# Reshaping a minibinder against a universal stress protein

The target was a universal stress protein from Flavobacteriaceae: MKKICIALDTSPSAEKIATLGYEYAKALKAEVVLVHAVNDAALYAMDYDPIMGYNGFLIQNNIEFVEGLEVEAGKFLEATAKFLGEPDLQTKVLDGEADYEILEFIKEWEADLLVIGTHSHNVLENVLMGNTAVKLVRHSKILLLVVPVKE

The starting design was a 93-residue minibinder: DEAAERVIRFLRRYFPGIDIDYEESPDGYIIVIFRDNPDDARVVIIPYEILKKLASRLPSRDYAGIVRRAASRGFGDPEERVLAALLVLLALI

Computed backbone of the complex, before any changes:
Amino acid sequence: MKKICIALDTSPSAEKIATLGYEYAKALKAEVVLVHAVNDAALYAMDYDPIMGYNGFLIQNNIEFVEGLEVEAGKFLEATAKFLGEPDLQTKVLDGEADYEILEFIKEWEADLLVIGTHSHNVLENVLMGNTAVKLVRHSKILLLVVPVKE
Amino acid sequence: DEAAERVIRFLRRYFPGIDIDYEESPDGYIIVIFRDNPDDARVVIIPYEILKKLASRLPSRDYAGIVRRAASRGFGDPEERVLAALLVLLALI
Repeated sequence: MKKICIALDTSPSAEKIATLGYEYAKALKAEVVLVHAVNDAALYAMDYDPIMGYNGFLIQNNIEFVEGLEVEAGKFLEATAKFLGEPDLQTKVLDGEADYEILEFIKEWEADLLVIGTHSHNVLENVLMGNTAVKLVRHSKILLLVVPVKE
Repeated sequence: DEAAERVIRFLRRYFPGIDIDYEESPDGYIIVIFRDNPDDARVVIIPYEILKKLASRLPSRDYAGIVRRAASRGFGDPEERVLAALLVLLALI
């Protein structure tokens, strides 16, 4: 197990998830990447108004807004790496639907372990209900660690 | 299942007072590790082939030493020590 992907959202629990994942990676002497997905498809779904021709204007504004989201995601990941005491830690911003983009990334990068967090008090029940976490394991055939994060 | 039971029995020997359970799912073995409250469990989902491979190599004297070292580490919660031991064992296969 040499490659660990830590998937973060921008919630306050991100530091806790990153700390735990990085501690495991150090114990395993594994290579680490921090990832965060930004989803531009939801913004385009808000833009569809066929009556007003609004799609052209909203598409341009949404392109600039998505680019801003990617920059901010990059800053977030860099700040997280700095918080871990590893400012040169690998980071990757993914553009698209989180489940799909994380799955594609871990396949391309050949991750051995994916680390994700959950805010739920019922971690096992959420995993059993076939949420995002179960989809990732099912398609990736890698290990999945789900860390409960209580605020 | 026999593979999950074998792995869990091996871990339980070195981590008394920690609950380690599993459930089988279409996607693999779901290992659940908790001490007082299962709602705060650490959950590891392990593909069938990976856990079966580990199970086929247990017990091993070399692995006992690795687990003892993980159990004595200064990680925070005891659940994290169980996870560390399991992840190190999986890294060796």

The site was largely hydrophobic. The binder's third strand paired with the target's strand at Leu144 and Val146, while its fourth helix lay against the target's Met1, Leu20, Tyr24 and Leu28. Binder loops reached the target's His121 and Arg138.

Every structure and outcome here was predicted by computer, and none was measured. Each design was made by changing the template, meaning the best binder so far.

## 1. Val88 to Lys

We began in the binder's fourth helix, where Val88 rested on the target's Leu28. The Lys variant was predicted to bind more strongly and became the template. Lys88 touched both Ala27 and Leu28 of the target, probably laying its long hydrocarbon stem on them while its charge stayed in water.

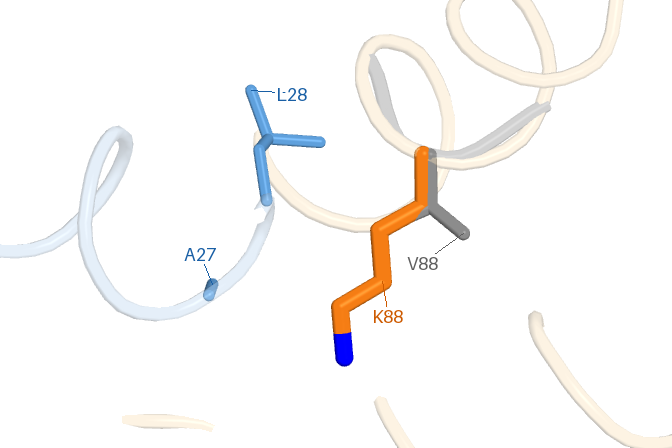
Val88 to Lys beside the target's Ala27 and Leu28, with the old side chain gray, the new one orange and target residues blue. Each close-up shows one of several predicted models, with close polar atoms joined by dashes; a bond that most other predictions lack is treated as absent in the text.

## 2. Asp40 to Trp

Asp40, in a binder loop, formed a salt bridge with the target's Lys150. When Trp was introduced, predicted binding declined sharply, and the change was dropped. Trp40 lay against the target's His121, Pro148 and Lys150 and hydrogen-bonded to His121. Those contacts apparently could not repay the lost charge pair or the cost of fitting a bulky ring.

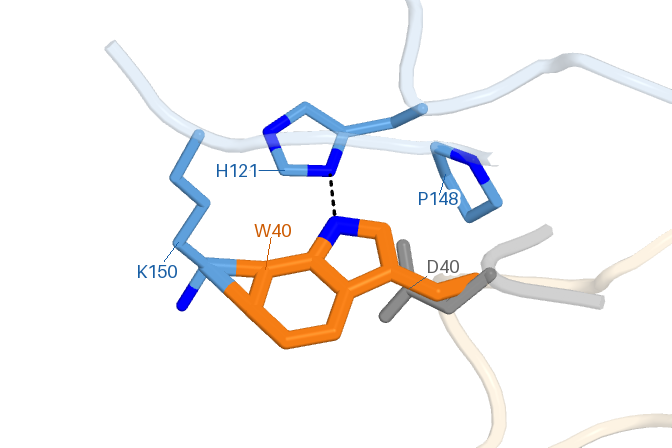
Asp40 to Trp, with the target's His121, Pro148 and Lys150.

## 3. Leu87 to Gln

Leu87, on the fourth helix, sat among the target's Met1, Tyr24, Leu28 and Leu113. Gln was worth a look, because it severely impaired predicted binding, so Leu stayed. The complex could not be modelled reliably, leaving the new contacts unknown. A polar amide was probably a poor fit for so greasy a pocket.

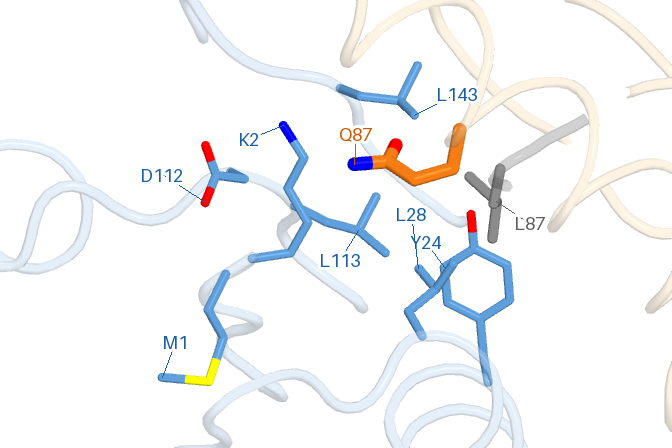
Leu87 to Gln, amid target residues including Met1, Tyr24, Leu28 and Leu113.

## 4. Arg42 to Leu

On the binder's third strand, Arg42 leaned against the target's Pro148. The Leu variant was expected to bind more tightly and became the template. Leu42 only grazed the target's Leu20, Tyr24, Val146 and Pro148, so direct packing hardly explained the gain. Removing a charge from these nonpolar surroundings may have helped. Elsewhere, the binder's Glu80 gained a hydrogen bond from its backbone to the target's Tyr24.

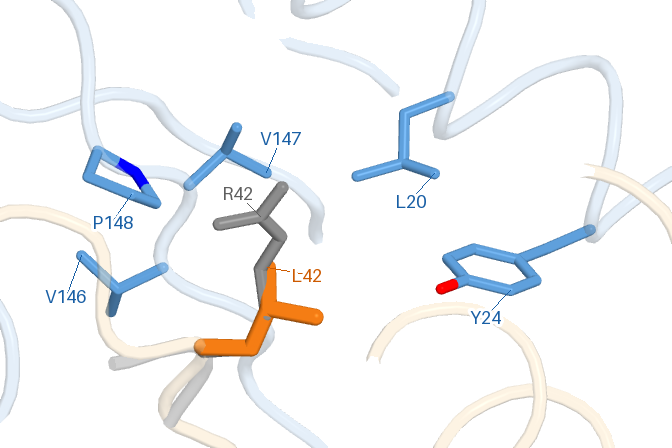
Arg42 to Leu, with the target's Leu20, Tyr24, Val146, Val147 and Pro148.

## 5. Asp27 to Asn and Leu83 to Val

In the template, the loop residue Asp27 touched the target's Val134 and Val137, while Leu83, on the fourth helix, touched its Tyr24 and Leu145. The double variant was predicted to bind more strongly, and both changes were carried forward.

Asn27 met the target's Val137 and Arg138, hydrogen-bonding to the latter's backbone, and Val83 kept the same partners as Leu. A neutral residue beside the target's valines might have helped, as might a more compact one on the helix, but neither change could be credited alone.

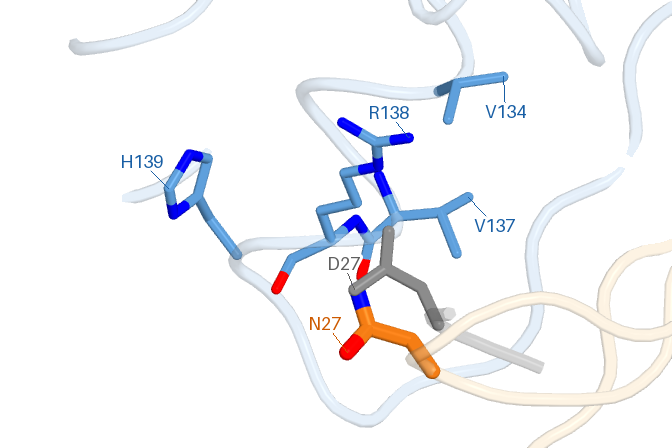
Asp27 to Asn, with the target's Val134, Val137, Arg138 and His139.

## 6. Leu90 to Lys

Near the end of the fourth helix, Leu90 rested on the target's Leu143. With Lys in its place, predicted binding fell steeply, and Leu was retained. Lys90 found no stable partner, and the binder shifted on the target. Unlike position 88, this spot seemed to have no place for a charged tip.

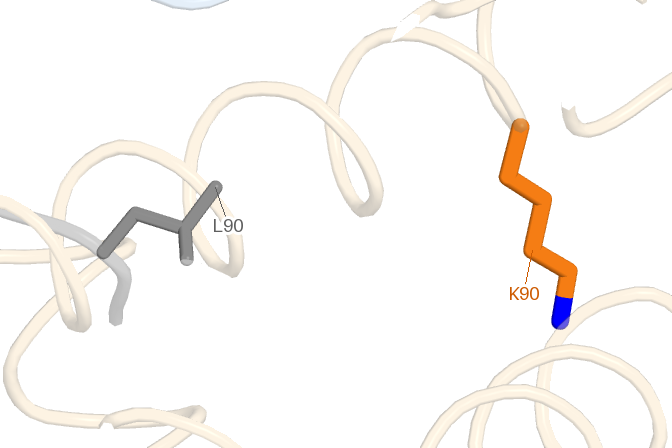
Leu90 to Lys, with the two binder models superimposed and no target residues drawn.

## 7. Asp39 to Arg

The binder's Asp39 lay in a loop against the target's His121. Reversing its charge was informative, because modelled binding hardly moved, and the template stood. Arg39 touched the target's Ser120 and His121 and made a backbone hydrogen bond with His121. Charge seemed to matter little here.

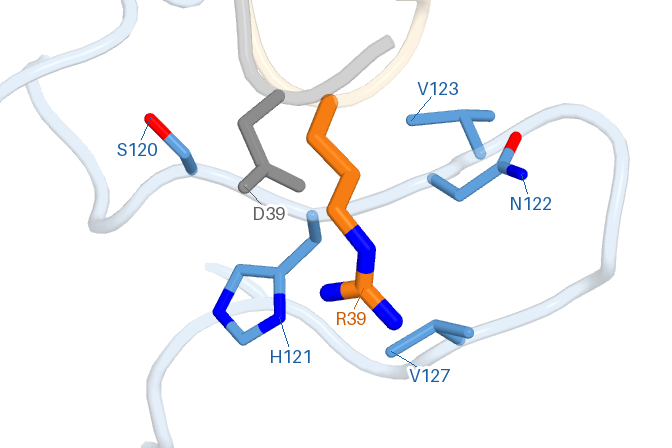
Asp39 to Arg, with target residues including Ser120, His121 and Asn122.

## 8. Asn27 to Tyr and Pro38 to Val

Asn27 touched the target's Val137 and Arg138, while the binder's loop residue Pro38 had no lasting contact. This variant was expected to bind about as well as the template and was not adopted. Tyr27 lay on the target's Gly130, Val134 and Arg138, and Val38 stayed unengaged. The hydrogen bond to the target's Arg138 was gone, suggesting that it was replaceable.

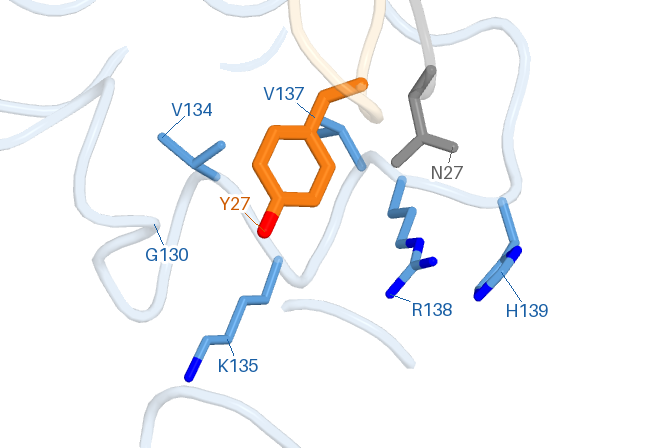
Asn27 to Tyr, with target residues including Gly130, Val134, Val137 and Arg138.

## 9. Val43 to Thr

Val43, on the third strand, touched the target's Val127 and paired its backbone with the target's Val146. The Thr variant was predicted to bind about as strongly, so Val remained. Thr43 lost the side-chain contact but kept the backbone hydrogen bond, which was probably this position's main contribution.

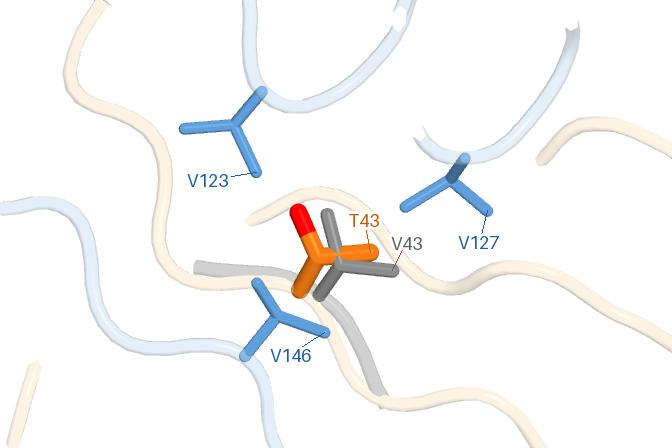
Val43 to Thr, with the target's Val123, Val127 and Val146.

## 10. Ala41 to Pro

Just before that strand, Ala41 brushed the target's Val123, Val146 and Pro148. When Pro was introduced, predicted binding held steady, and the template was kept. Pro41 settled against the target's Val123, while the binder's Leu42 lost touch with the target's Pro148. The loop apparently accepted the stiffer residue without profiting from it.

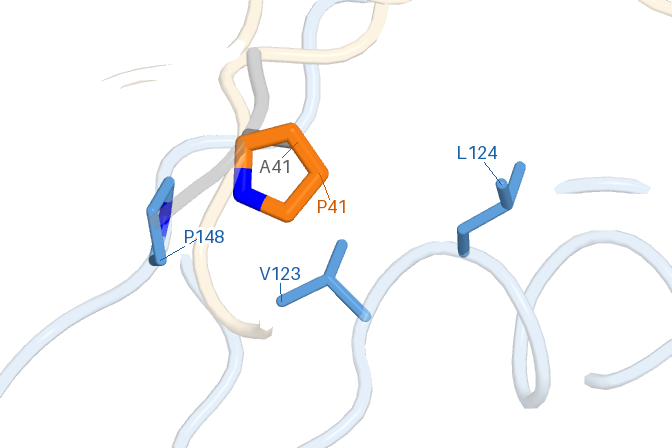
Ala41 to Pro, with the target's Val123, Leu124 and Pro148.

## 11. Asp40 to Glu and Val43 to Ile

The binder's Asp40 paired with the target's Lys150, and Val43 met its Val127 and Val146. These changes were worth examining, because together they left predicted binding about level. Neither was kept. Glu40 preserved the salt bridge, and Ile43 kept the backbone bond while also reaching the target's Val123 and Leu124. As with Thr43, strand pairing seemed to count for more than side-chain packing.

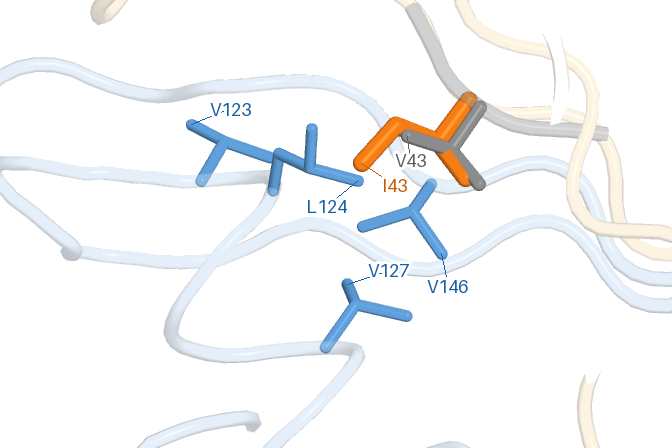
Val43 to Ile, with the target's Val123, Leu124, Val127 and Val146.

## 12. Leu90 to Met

We returned to the binder's Leu90 and its partner, the target's Leu143. The Met variant was expected to match the template, which stayed in place. Met90 held the same contact. Since Lys had lost it, the position appeared to need a nonpolar side chain, though not specifically Leu.

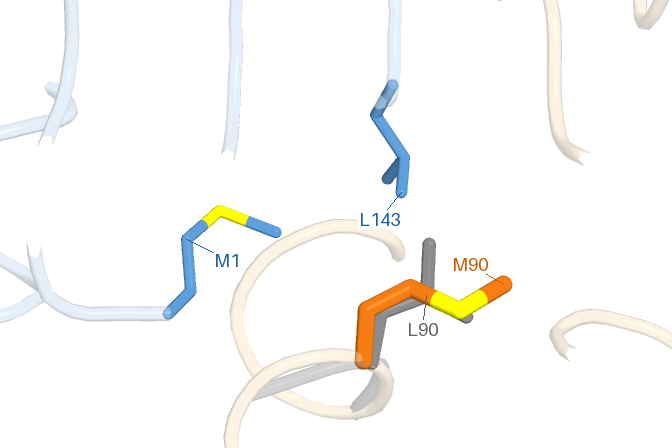
Leu90 to Met, with the target's Met1 and Leu143.

## 13. Phe75 to His

Phe75, in a binder loop, lay on the target's Leu20 and Glu23. The His variant was predicted to bind about as strongly and was set aside. His75 kept only the target's Glu23, suggesting that this ring's contact with Leu20 contributed little.

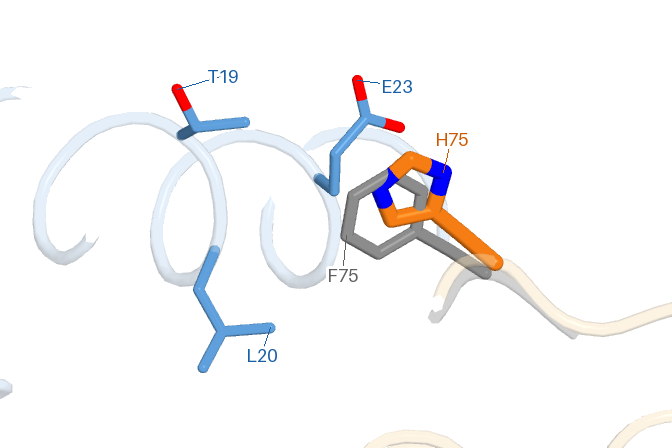
Phe75 to His, with the target's Thr19, Leu20 and Glu23.

## 14. Asn27 to Ala

The binder's Asn27 touched the target's Val137 and hydrogen-bonded to its Arg138. When it was trimmed to Ala, computed binding held steady, and Asn stayed. Ala27 touched just Arg138, without the hydrogen bond. That bond was therefore unlikely to explain the gain in design 5, leaving the removal of Asp's charge or the change to Val83 as candidates.

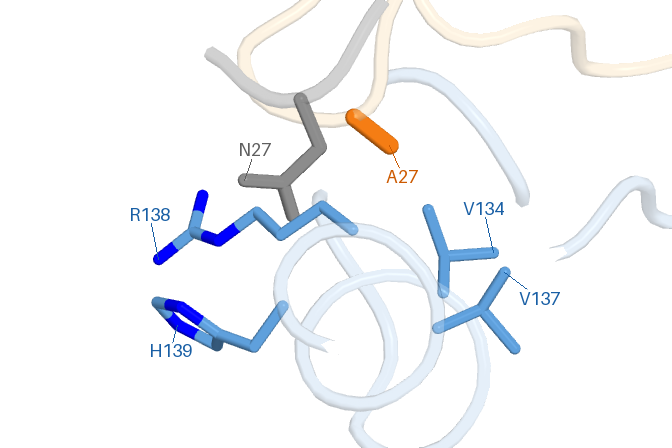
Asn27 to Ala, with the target's Val134, Val137, Arg138 and His139.

## 15. Ala41 to Gly

The binder's Ala41 only skimmed the target's Val123, Val146 and Pro148. Removing its methyl group was instructive, because predicted binding scarcely changed, and the template stood. Gly41 still grazed the target's Val146 and Pro148. With both Gly and Pro tolerated, loop stiffness seemed unimportant here.

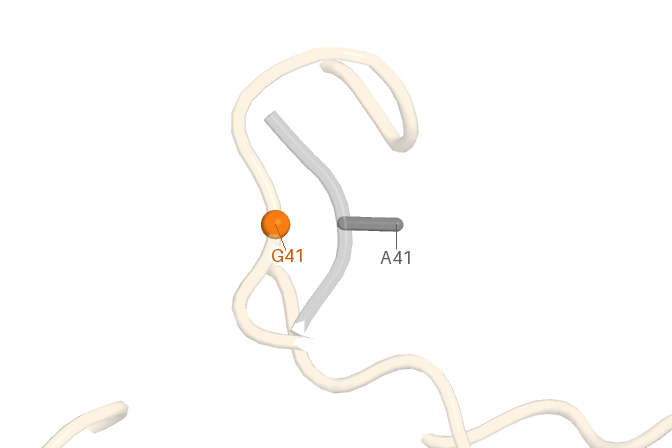
Ala41 to Gly, with no target residue near enough to be drawn.

## 16. Ala41 to Leu and Leu90 to Phe

Here both the lightly engaged Ala41 and Leu90, which rested on the target's Leu143, were enlarged. The variant was expected to bind far less tightly and was discarded. The binder shifted, with Leu41 on the target's Pro148 and Phe90 against its Lys2, Leu28, Asp112 and Leu113 instead of Leu143. Crowding was a plausible cause, but either change could have been responsible.

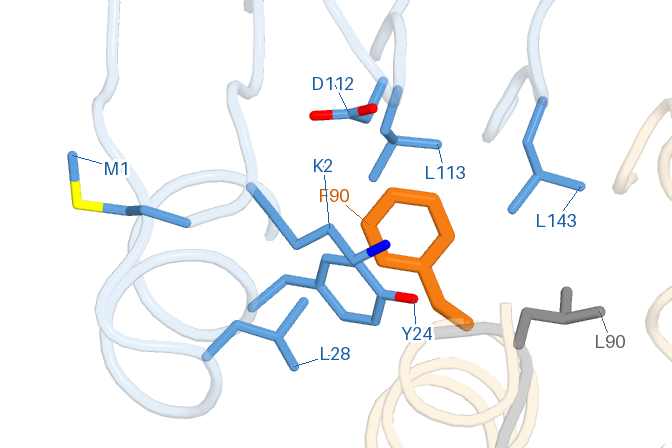
Leu90 to Phe, with target residues including Lys2, Leu28, Asp112, Leu113 and Leu143.

## 17. Ala84 to Leu

On the fourth helix, Ala84 faced the target's Tyr24. The Leu variant was predicted to bind about as strongly, so Ala was retained. Leu84 touched the same ring and found no new partner, suggesting spare room but little to gain from filling it.

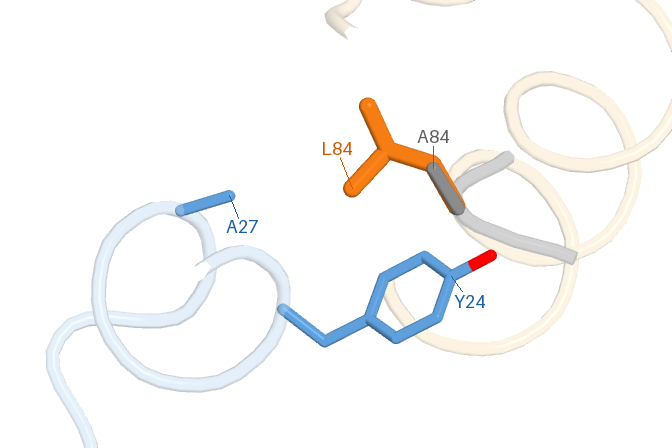
Ala84 to Leu, with the target's Tyr24 and Ala27.

## 18. Leu87 to Ala

In the template, Leu87 nestled against the target's Met1, Tyr24 and Leu113. When Ala was introduced, predicted binding dropped sharply, and the change was rejected. The binder shifted, and Ala87 touched only the target's Leu28. Taken with the Gln result, this suggested that the pocket needed both bulk and hydrophobicity.

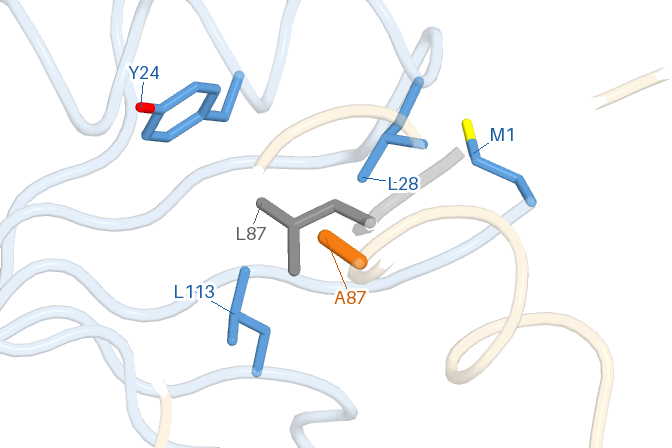
Leu87 to Ala, with the target's Met1, Tyr24, Leu28 and Leu113.

## What the target wanted

The best binder was design 5, carrying Asp27 to Asn, Arg42 to Leu, Leu83 to Val and Val88 to Lys. Its interface was modelled with confidence, and it was predicted to bind far more strongly than the starting design.

Its sequence was: DEAAERVIRFLRRYFPGIDIDYEESPNGYIIVIFRDNPDDALVVIIPYEILKKLASRLPSRDYAGIVRRAASRGFGDPEERVVAALLKLLALI

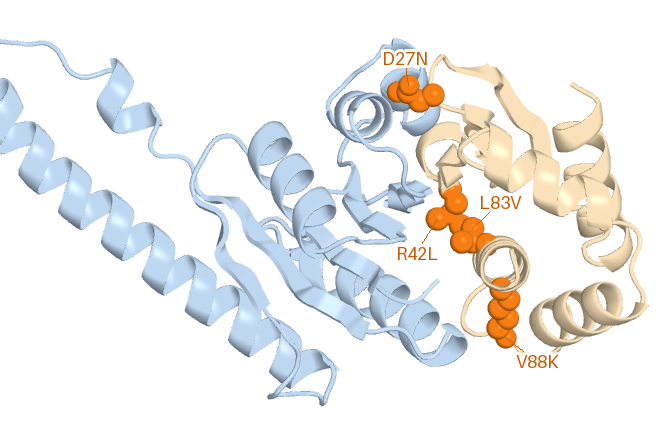
The final complex, with the target pale blue, the binder pale orange and side chains that differ from the start as orange spheres.

The predictions favored a hydrophobic helix face beside a paired strand. On the helix, binder position 87 needed a substantial nonpolar side chain such as Leu against the target's Met1, Tyr24 and Leu113, and position 90 suited Leu or Met against its Leu143. Lys was preferred to Val at 88, over the target's Ala27 and Leu28.

On the strand, binder residues 43 and 45 made backbone bonds to the target's Val146 and Leu144, and Leu was favored over Arg at 42. An acid at 40 paired with the target's Lys150. A neutral residue at 27 and Val at 83 were favored as a pair, while positions 39, 43, 75 and 84 tolerated the changes tried, and 41 accepted Gly or Pro.

The predictions argued against a small or polar residue at 87, Lys at 90, Trp at 40, and enlarging 41 and 90 together.